Nanobody mutations against an Arcticibacter response regulator

The binder covers a surface of an Arcticibacter response regulator made of a β-strand edge, the helices on either side of it and the nearby loops. The strand offers backbone hydrogen bonds, and the helices offer a mix of hydrophobic and polar side chains. The binder is a 119-residue nanobody, numbered sequentially along its chain rather than by an antibody scheme. All structures and effects here are computed, with each effect drawn from a comparison of predicted interfaces rather than from measurement.

Target sequence: MREIILVDDEPLINKIHSMLLKSANTALQLSIFNDPTLGLIYVKSAPENKLVLLDINMPVMNAWDFLDNLEESSISIDVVILSSSINPEDITRAGTYKNIKGFLNKPLNKANIMWLINESGLVTELPSLGA

Starting nanobody: QVKLQESGGGLVQPGGSLRLSCASSVPVNSFQKMGWYRQAPGKQRELVAGISGNGDTRYADSVKGRFTISRDDAKNTVFLQMNSLTTEDTAVYYCNAALFFLGNIPFYWGQGTQVTVSS

Computed backbone of the complex, before any changes:
């Protein structure tokens, strides 16, 4: 089961989501980052066996800035984007990043949480055609 | 357990044609959107063509008039017909599918197929 990394600049949202995830599976390993810069440092130092829940709109460093940094550093880690409003342009843009597994509406509901728990147990890799 | 598998890539001369296939382990008419993205070395992955569940298509400006996306529900396959290829079309082509499920939009990716356009 993969560690789930919560990255959202709103501390209350991270707290609510961590409580919901823990109540669904008490054995989940969670790490919480209100500062996306610190979250980025953490995942880059040990990207294996992790799933990032990444808020789309954050001041200083939004989700796209976060993802661009992962791409520049050749970091392979699964990311799921959280948004209060999912629009077609964001869905298309997300497809330009190999790391993105999908979108979820914020706040998380029961179906989202069950899907995340199932994804945290999966190893899904996009093959790269040679370096 | 959705699996997507691309095929049909290869080496082709400029002006040539290729047809890419994306076979799905589940009915392709169950996806909200399917499509093709490509990534050239050192570049960010980009949308090439998309087809919605109701059959509406869209294309990147760089491929309009040359590429055609289509769906065959009986074969559970999405195709990309690529005509009038240029060296700028050289990339790994990835099949993508998006499923709307219980308020979520999970993405599924194939492993990619290399297309090389060179003289």

At the start, the binder's CDR3 runs along the target strand, with Ile105 and Phe107 pairing backbone to backbone with target Phe103 and Lys101. Binder framework residues Tyr37, Arg45, Leu47 and Trp109 lie against the target stretch from Thr92 to Lys98. The starting design serves as the current lead until a candidate improves on it.

Candidate 1 is I105L/F107R. Its predicted effect on binding to the target is an impairment. In the current lead, Ile105 rests on target Ile86 and Ile91, and Phe107 sits among target Ile91, Ala94, Ile100 and Phe103. The variant has no reliable pose, so its contacts cannot be read. A charged arginine plausibly suits this hydrophobic patch poorly, though the two mutations cannot be separated.

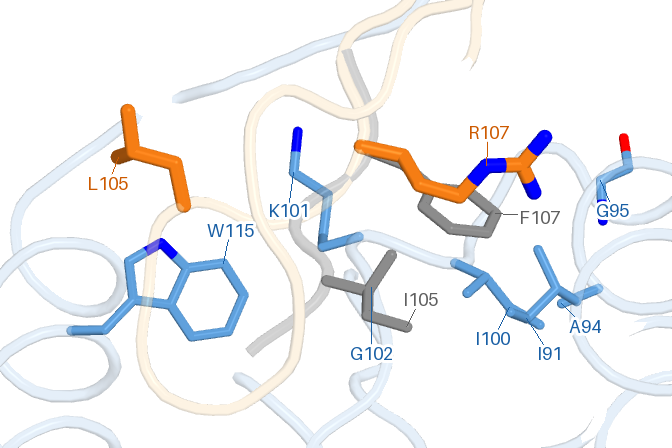
I105L/F107R laid onto the earlier design's pose near target Ile91, Ala94 and Ile100, with old side chains gray, new ones orange and target residues blue. In every panel, a dashed line is a polar contact in that particular model; the description keeps to bonds found in a majority of the models.

Candidate 2, the N104D/F107S variant, is predicted to bind less strongly. Binder Asn104 touches target Leu104 and hydrogen bonds to target Asn112. Aspartate would bring a charge beside that leucine, while serine would leave the patch under Phe107 largely uncovered. Either could hurt, but again no placement can be trusted, and the current lead stays.

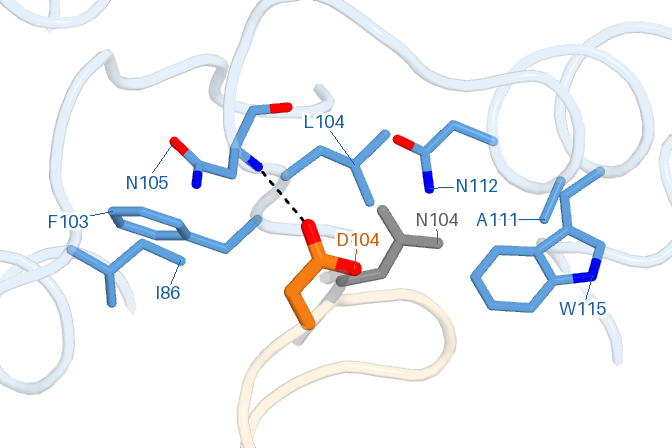
N104D with target Leu104, Ala111, Asn112 and Trp115.

Candidate 3, N104F, is predicted to strengthen binding to the target greatly. The phenylalanine gives up the hydrogen bond to target Asn112 but still touches it and Leu104, and now reaches Ala111 and Trp115. Binder Gly103 gains a backbone pairing with target Asn105, while binder Leu102 leaves Ala111. Covering this mostly nonpolar site with a ring appears to be worth more than the lost polar bond. This becomes the current lead.

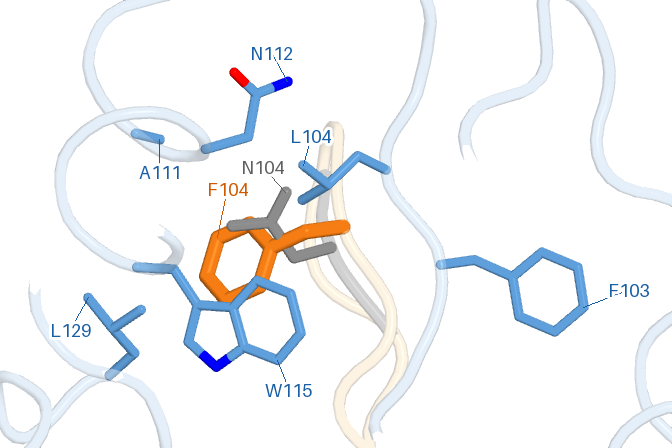
N104F with target Leu104, Ala111, Asn112 and Trp115.

Candidate 4 carries I105Y/P106V, and the binder is expected to attach much less firmly. Tyr105 keeps the strand pairing and touches target Ile91 as well as Ile86, and Val106 lies on target Trp115 as the proline does. However, the pose shifts, breaking the hydrogen bonds from binder Gly103 to target Asn105 and from binder Arg58 to target Thr92. The larger ring or the loss of proline's rigidity may disturb how the loop sits.

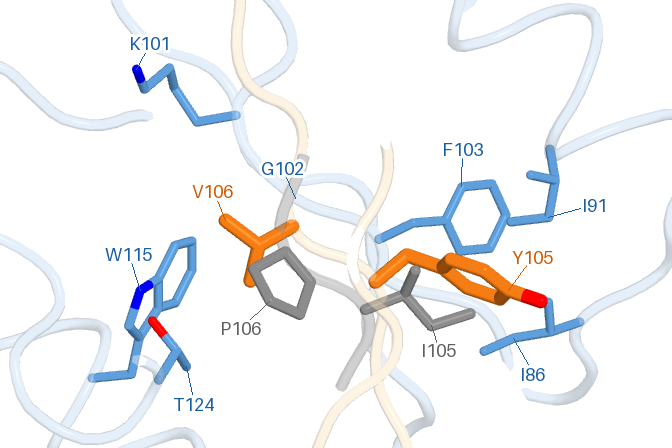
I105Y/P106V with target Ile86, Ile91, Phe103 and Trp115.

Candidate 5, F101Y/G103R, is expected to weaken the complex considerably. Binder Tyr101 keeps the phenylalanine's contact with target Leu129 and adds Pro127. Arg103 still pairs with target Asn105 and bonds to the backbone of target Lys106, but it lacks the hydrogen bond that the glycine backbone makes to target Asn112. The added contacts bring no net benefit, perhaps because a long side chain fits badly here.

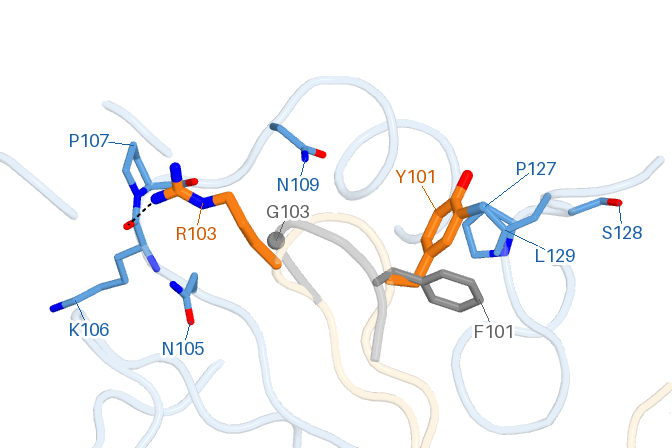
F101Y/G103R with target Asn105, Lys106, Pro127 and Leu129.

For candidate 6, K33S/F104G, the predicted strength of binding shrinks. In CDR1, Ser33 loses the lysine's hydrogen bond to target Thr92. Gly104 only grazes the site that the ring fills, and the pairing of binder Gly103 with target Asn105 disappears. This fits a need for hydrophobic bulk at binder position 104, although K33S may share the cost.

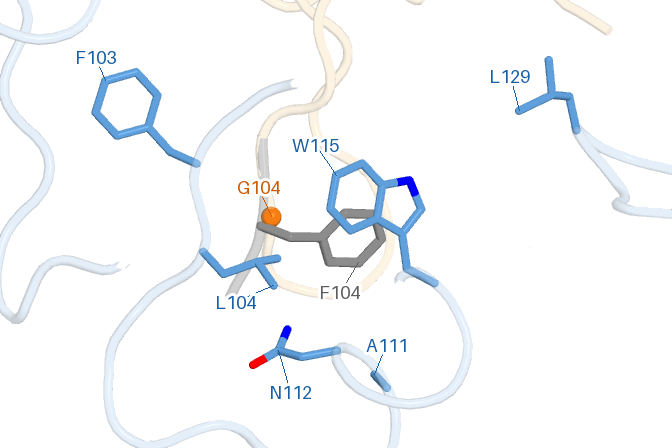
F104G with target Leu104, Ala111, Asn112 and Trp115.

Candidate 7 is F104M/I105W, with a large predicted impairment of binding. Met104 still reaches target Leu104, Ala111 and Trp115, but not Asn112. Trp105 keeps the strand pairing and spreads from target Ile86 onto Ile91 and Phe103, and binder Leu99 picks up target Leu129. These contacts do not explain so large a drop. Like tyrosine, tryptophan may be too big for binder position 105, but neither is tested alone.

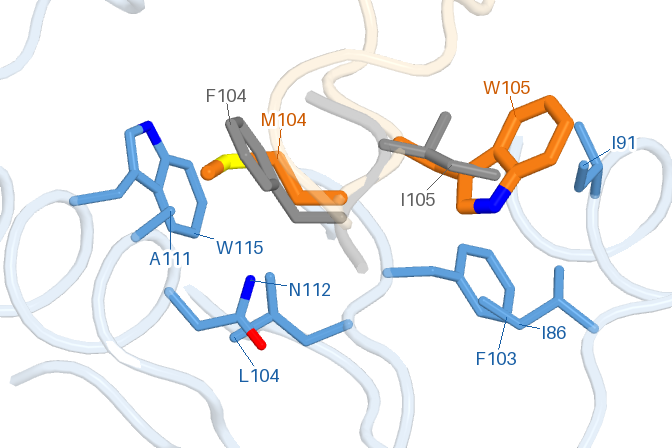
F104M/I105W with target Ile86, Ile91, Leu104 and Trp115.

Candidate 8, the R58Y variant, is expected to bind less strongly. Arg58 in CDR2 hydrogen bonds to target Thr92, whereas the tyrosine finds no lasting partner. The long, flexible, positively charged side chain seems better able to reach the polar residues of this helix. Arg58 is kept.

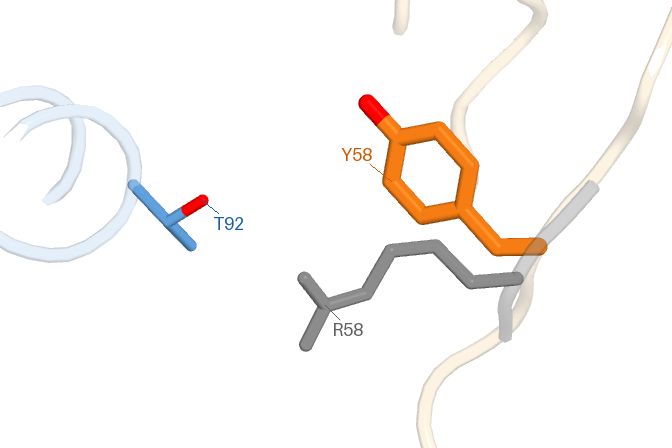
R58Y with target Thr92.

Candidate 9, F101G/G103V, is predicted to weaken binding sharply. It removes the binder ring that lies on target Leu129 and puts a branched side chain where the binder backbone bonds to target Asn105 and Asn112. The variant cannot be placed with confidence, so crowding by the valine and loss of the ring both remain possible causes.

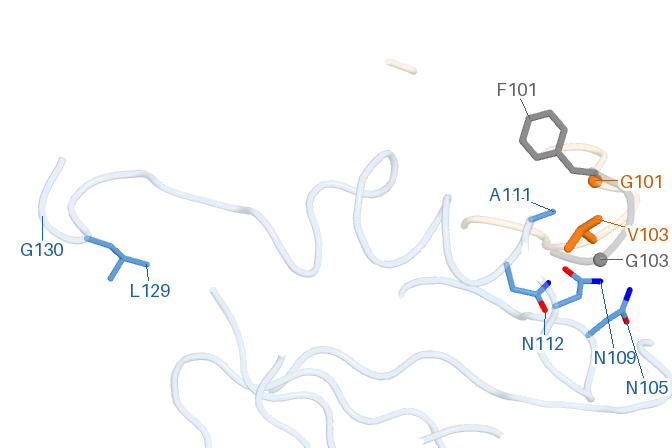
F101G/G103V with target Asn105, Asn112 and Leu129.

Candidate 10 carries L102S, and the binder is expected to attach more firmly. Neither the leucine nor the serine at this CDR3 position holds a consistent contact with the target, so the contacts offer no explanation. A small polar residue may simply suit an exposed spot in the loop. Ser102 goes into the current lead.

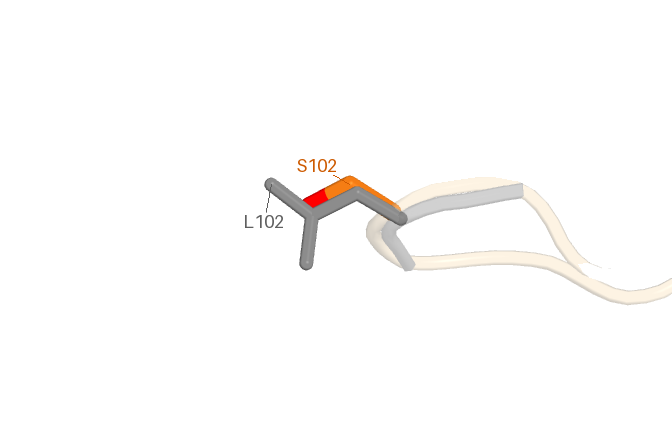
L102S, with no target residue close enough to be drawn.

Candidate 11, G103D/I105V, is expected to strengthen the complex. Asp103 keeps both of the glycine's backbone bonds, to target Asn105 and Asn112, and adds a hydrogen bond to target Asn109. The smaller Val105 preserves the contact with target Ile86 and the pairing with target Phe103. Elsewhere, binder Ser102 gains a backbone hydrogen bond to Asn105 and binder Leu47 meets Thr92, while binder Arg45 and Arg58 let go of target Lys98 and Thr92. A short polar side chain plausibly suits the cluster of asparagines, but the gain belongs to the pair, and both mutations are carried forward.

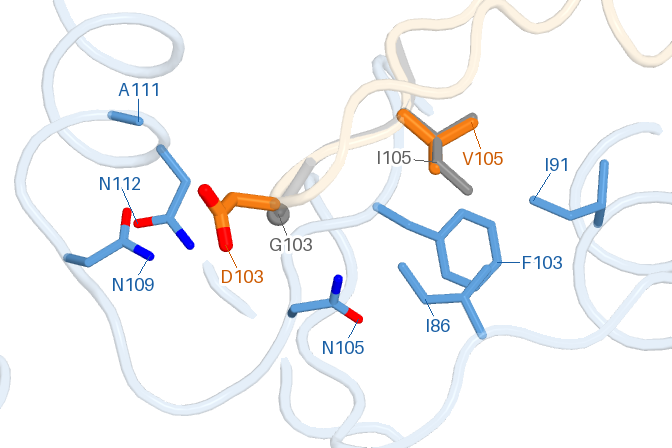
G103D/I105V with target Ile86, Phe103, Asn105, Asn109 and Asn112.

For candidate 12, D103G/F107L, the predicted strength of binding grows. The restored Gly103 drops the bond to target Asn109 but keeps both backbone bonds. Leu107 still pairs with target Lys101 and touches Gly102, without the ring's reach to Ile91, Ala94, Ile100 and Phe103. Binder Phe101 gains target Leu126, and binder Ser102 loses its bond to Asn105. The contacts, mostly losses, do not account for the improvement, though they suggest that neither the aspartate nor the ring is essential. This is now the current lead.

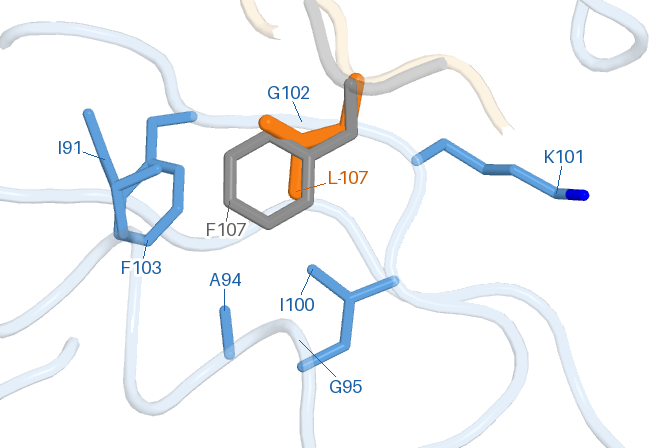
F107L with target Ile91, Ala94, Lys101 and Gly102.

Candidate 13 is D56I, a predicted wash for binding. This CDR2 position has no stable contact with the target as either aspartate or isoleucine, so the added hydrophobic surface has nothing to cover. Binder Phe101 slips off target Leu126 with no evident cost. Asp56 stays.

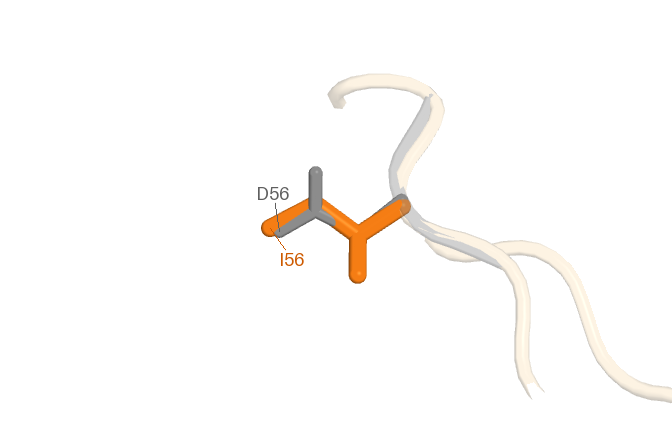
D56I, with no target residue near enough to be drawn.

Candidate 14, the G103L variant, is predicted to bind far less strongly. The leucine lies against target Ala111, and the backbone bonds from this position to target Asn105 and Asn112 are both gone. Binder Phe104 loses Ala111 and binder Phe101 loses Leu126. New contacts from binder Ser102 to Asn105 and from binder Val105 to Ile91 do not compensate. This single mutation suggests that hydrophobic bulk here pushes the backbone away and competes with the neighbouring ring.

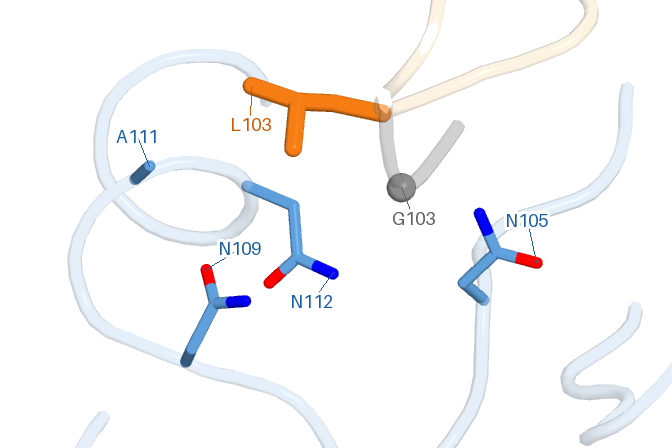
G103L with target Asn105, Asn109, Ala111 and Asn112.

Candidate 15, R58K/G103I, is predicted to weaken binding greatly. In the current lead, Arg58 forms a salt bridge with target Glu89, whereas the lysine only brushes Thr92. Ile103 keeps the pairing with target Asn105 but loses the backbone bond to Asn112. It settles on target Ala111 and Asn112, both of which binder Phe104 gives up. The resemblance to G103L points to crowding, though the lost salt bridge may also contribute.

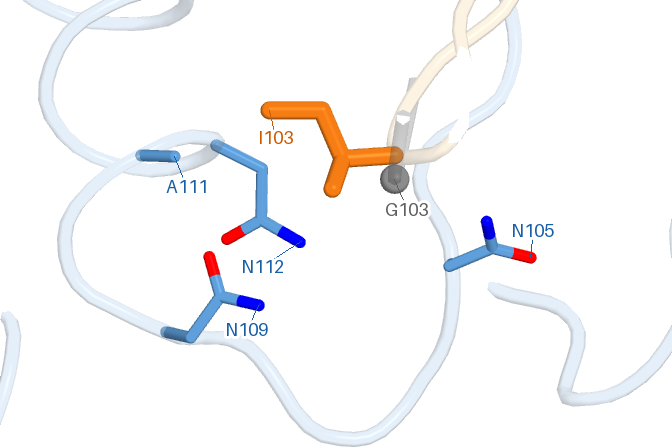
G103I with target Asn105, Asn109, Ala111 and Asn112.

The best design overall is candidate 12, which carries L102S/N104F/I105V/F107L relative to the start. It has a confidently modelled interface and is predicted to bind far more strongly than the starting nanobody.

Final nanobody: QVKLQESGGGLVQPGGSLRLSCASSVPVNSFQKMGWYRQAPGKQRELVAGISGNGDTRYADSVKGRFTISRDDAKNTVFLQMNSLTTEDTAVYYCNAALFFSGFVPLYWGQGTQVTVSS

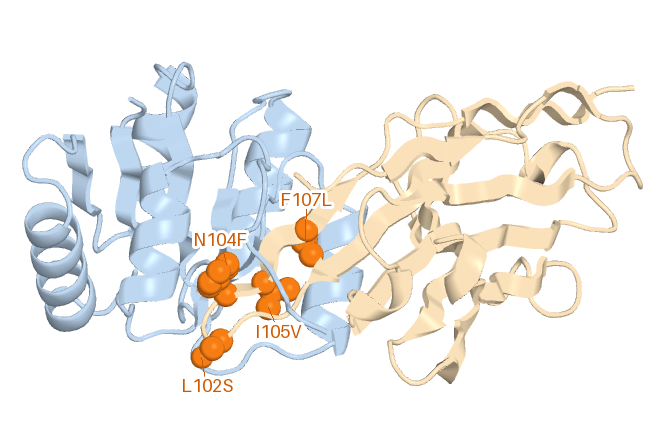
The whole final complex, with the target pale blue, the binder pale orange and the side chains that differ from the start as orange spheres.

Against this target, the predictions favor a CDR3 that pairs with the exposed strand, with binder residues 103, 105 and 107 bonding to the backbone of target Asn105, Phe103 and Lys101. The clearest side-chain preference is for phenylalanine at binder position 104, covering target Leu104, Ala111, Asn112 and Trp115. Around it, the favored binder residues are glycine at 103 (aspartate is also accommodated), a compact valine or isoleucine at 105 against target Ile86, proline at 106 on target Trp115, and a hydrophobic residue such as leucine at 107. Serine is preferred to leucine at 102, and arginine at 58 supplies a polar link to target Glu89 or Thr92.

The predictions argue against hydrophobic or long side chains at binder position 103, and against replacing Arg58. On the weaker evidence of paired mutations, they also disfavor large aromatics at 105, polar or charged residues at 107, and removal of the rings at 101 and 104. Extra side-chain contacts tend not to help when they come at the expense of the loop's backbone hydrogen bonds.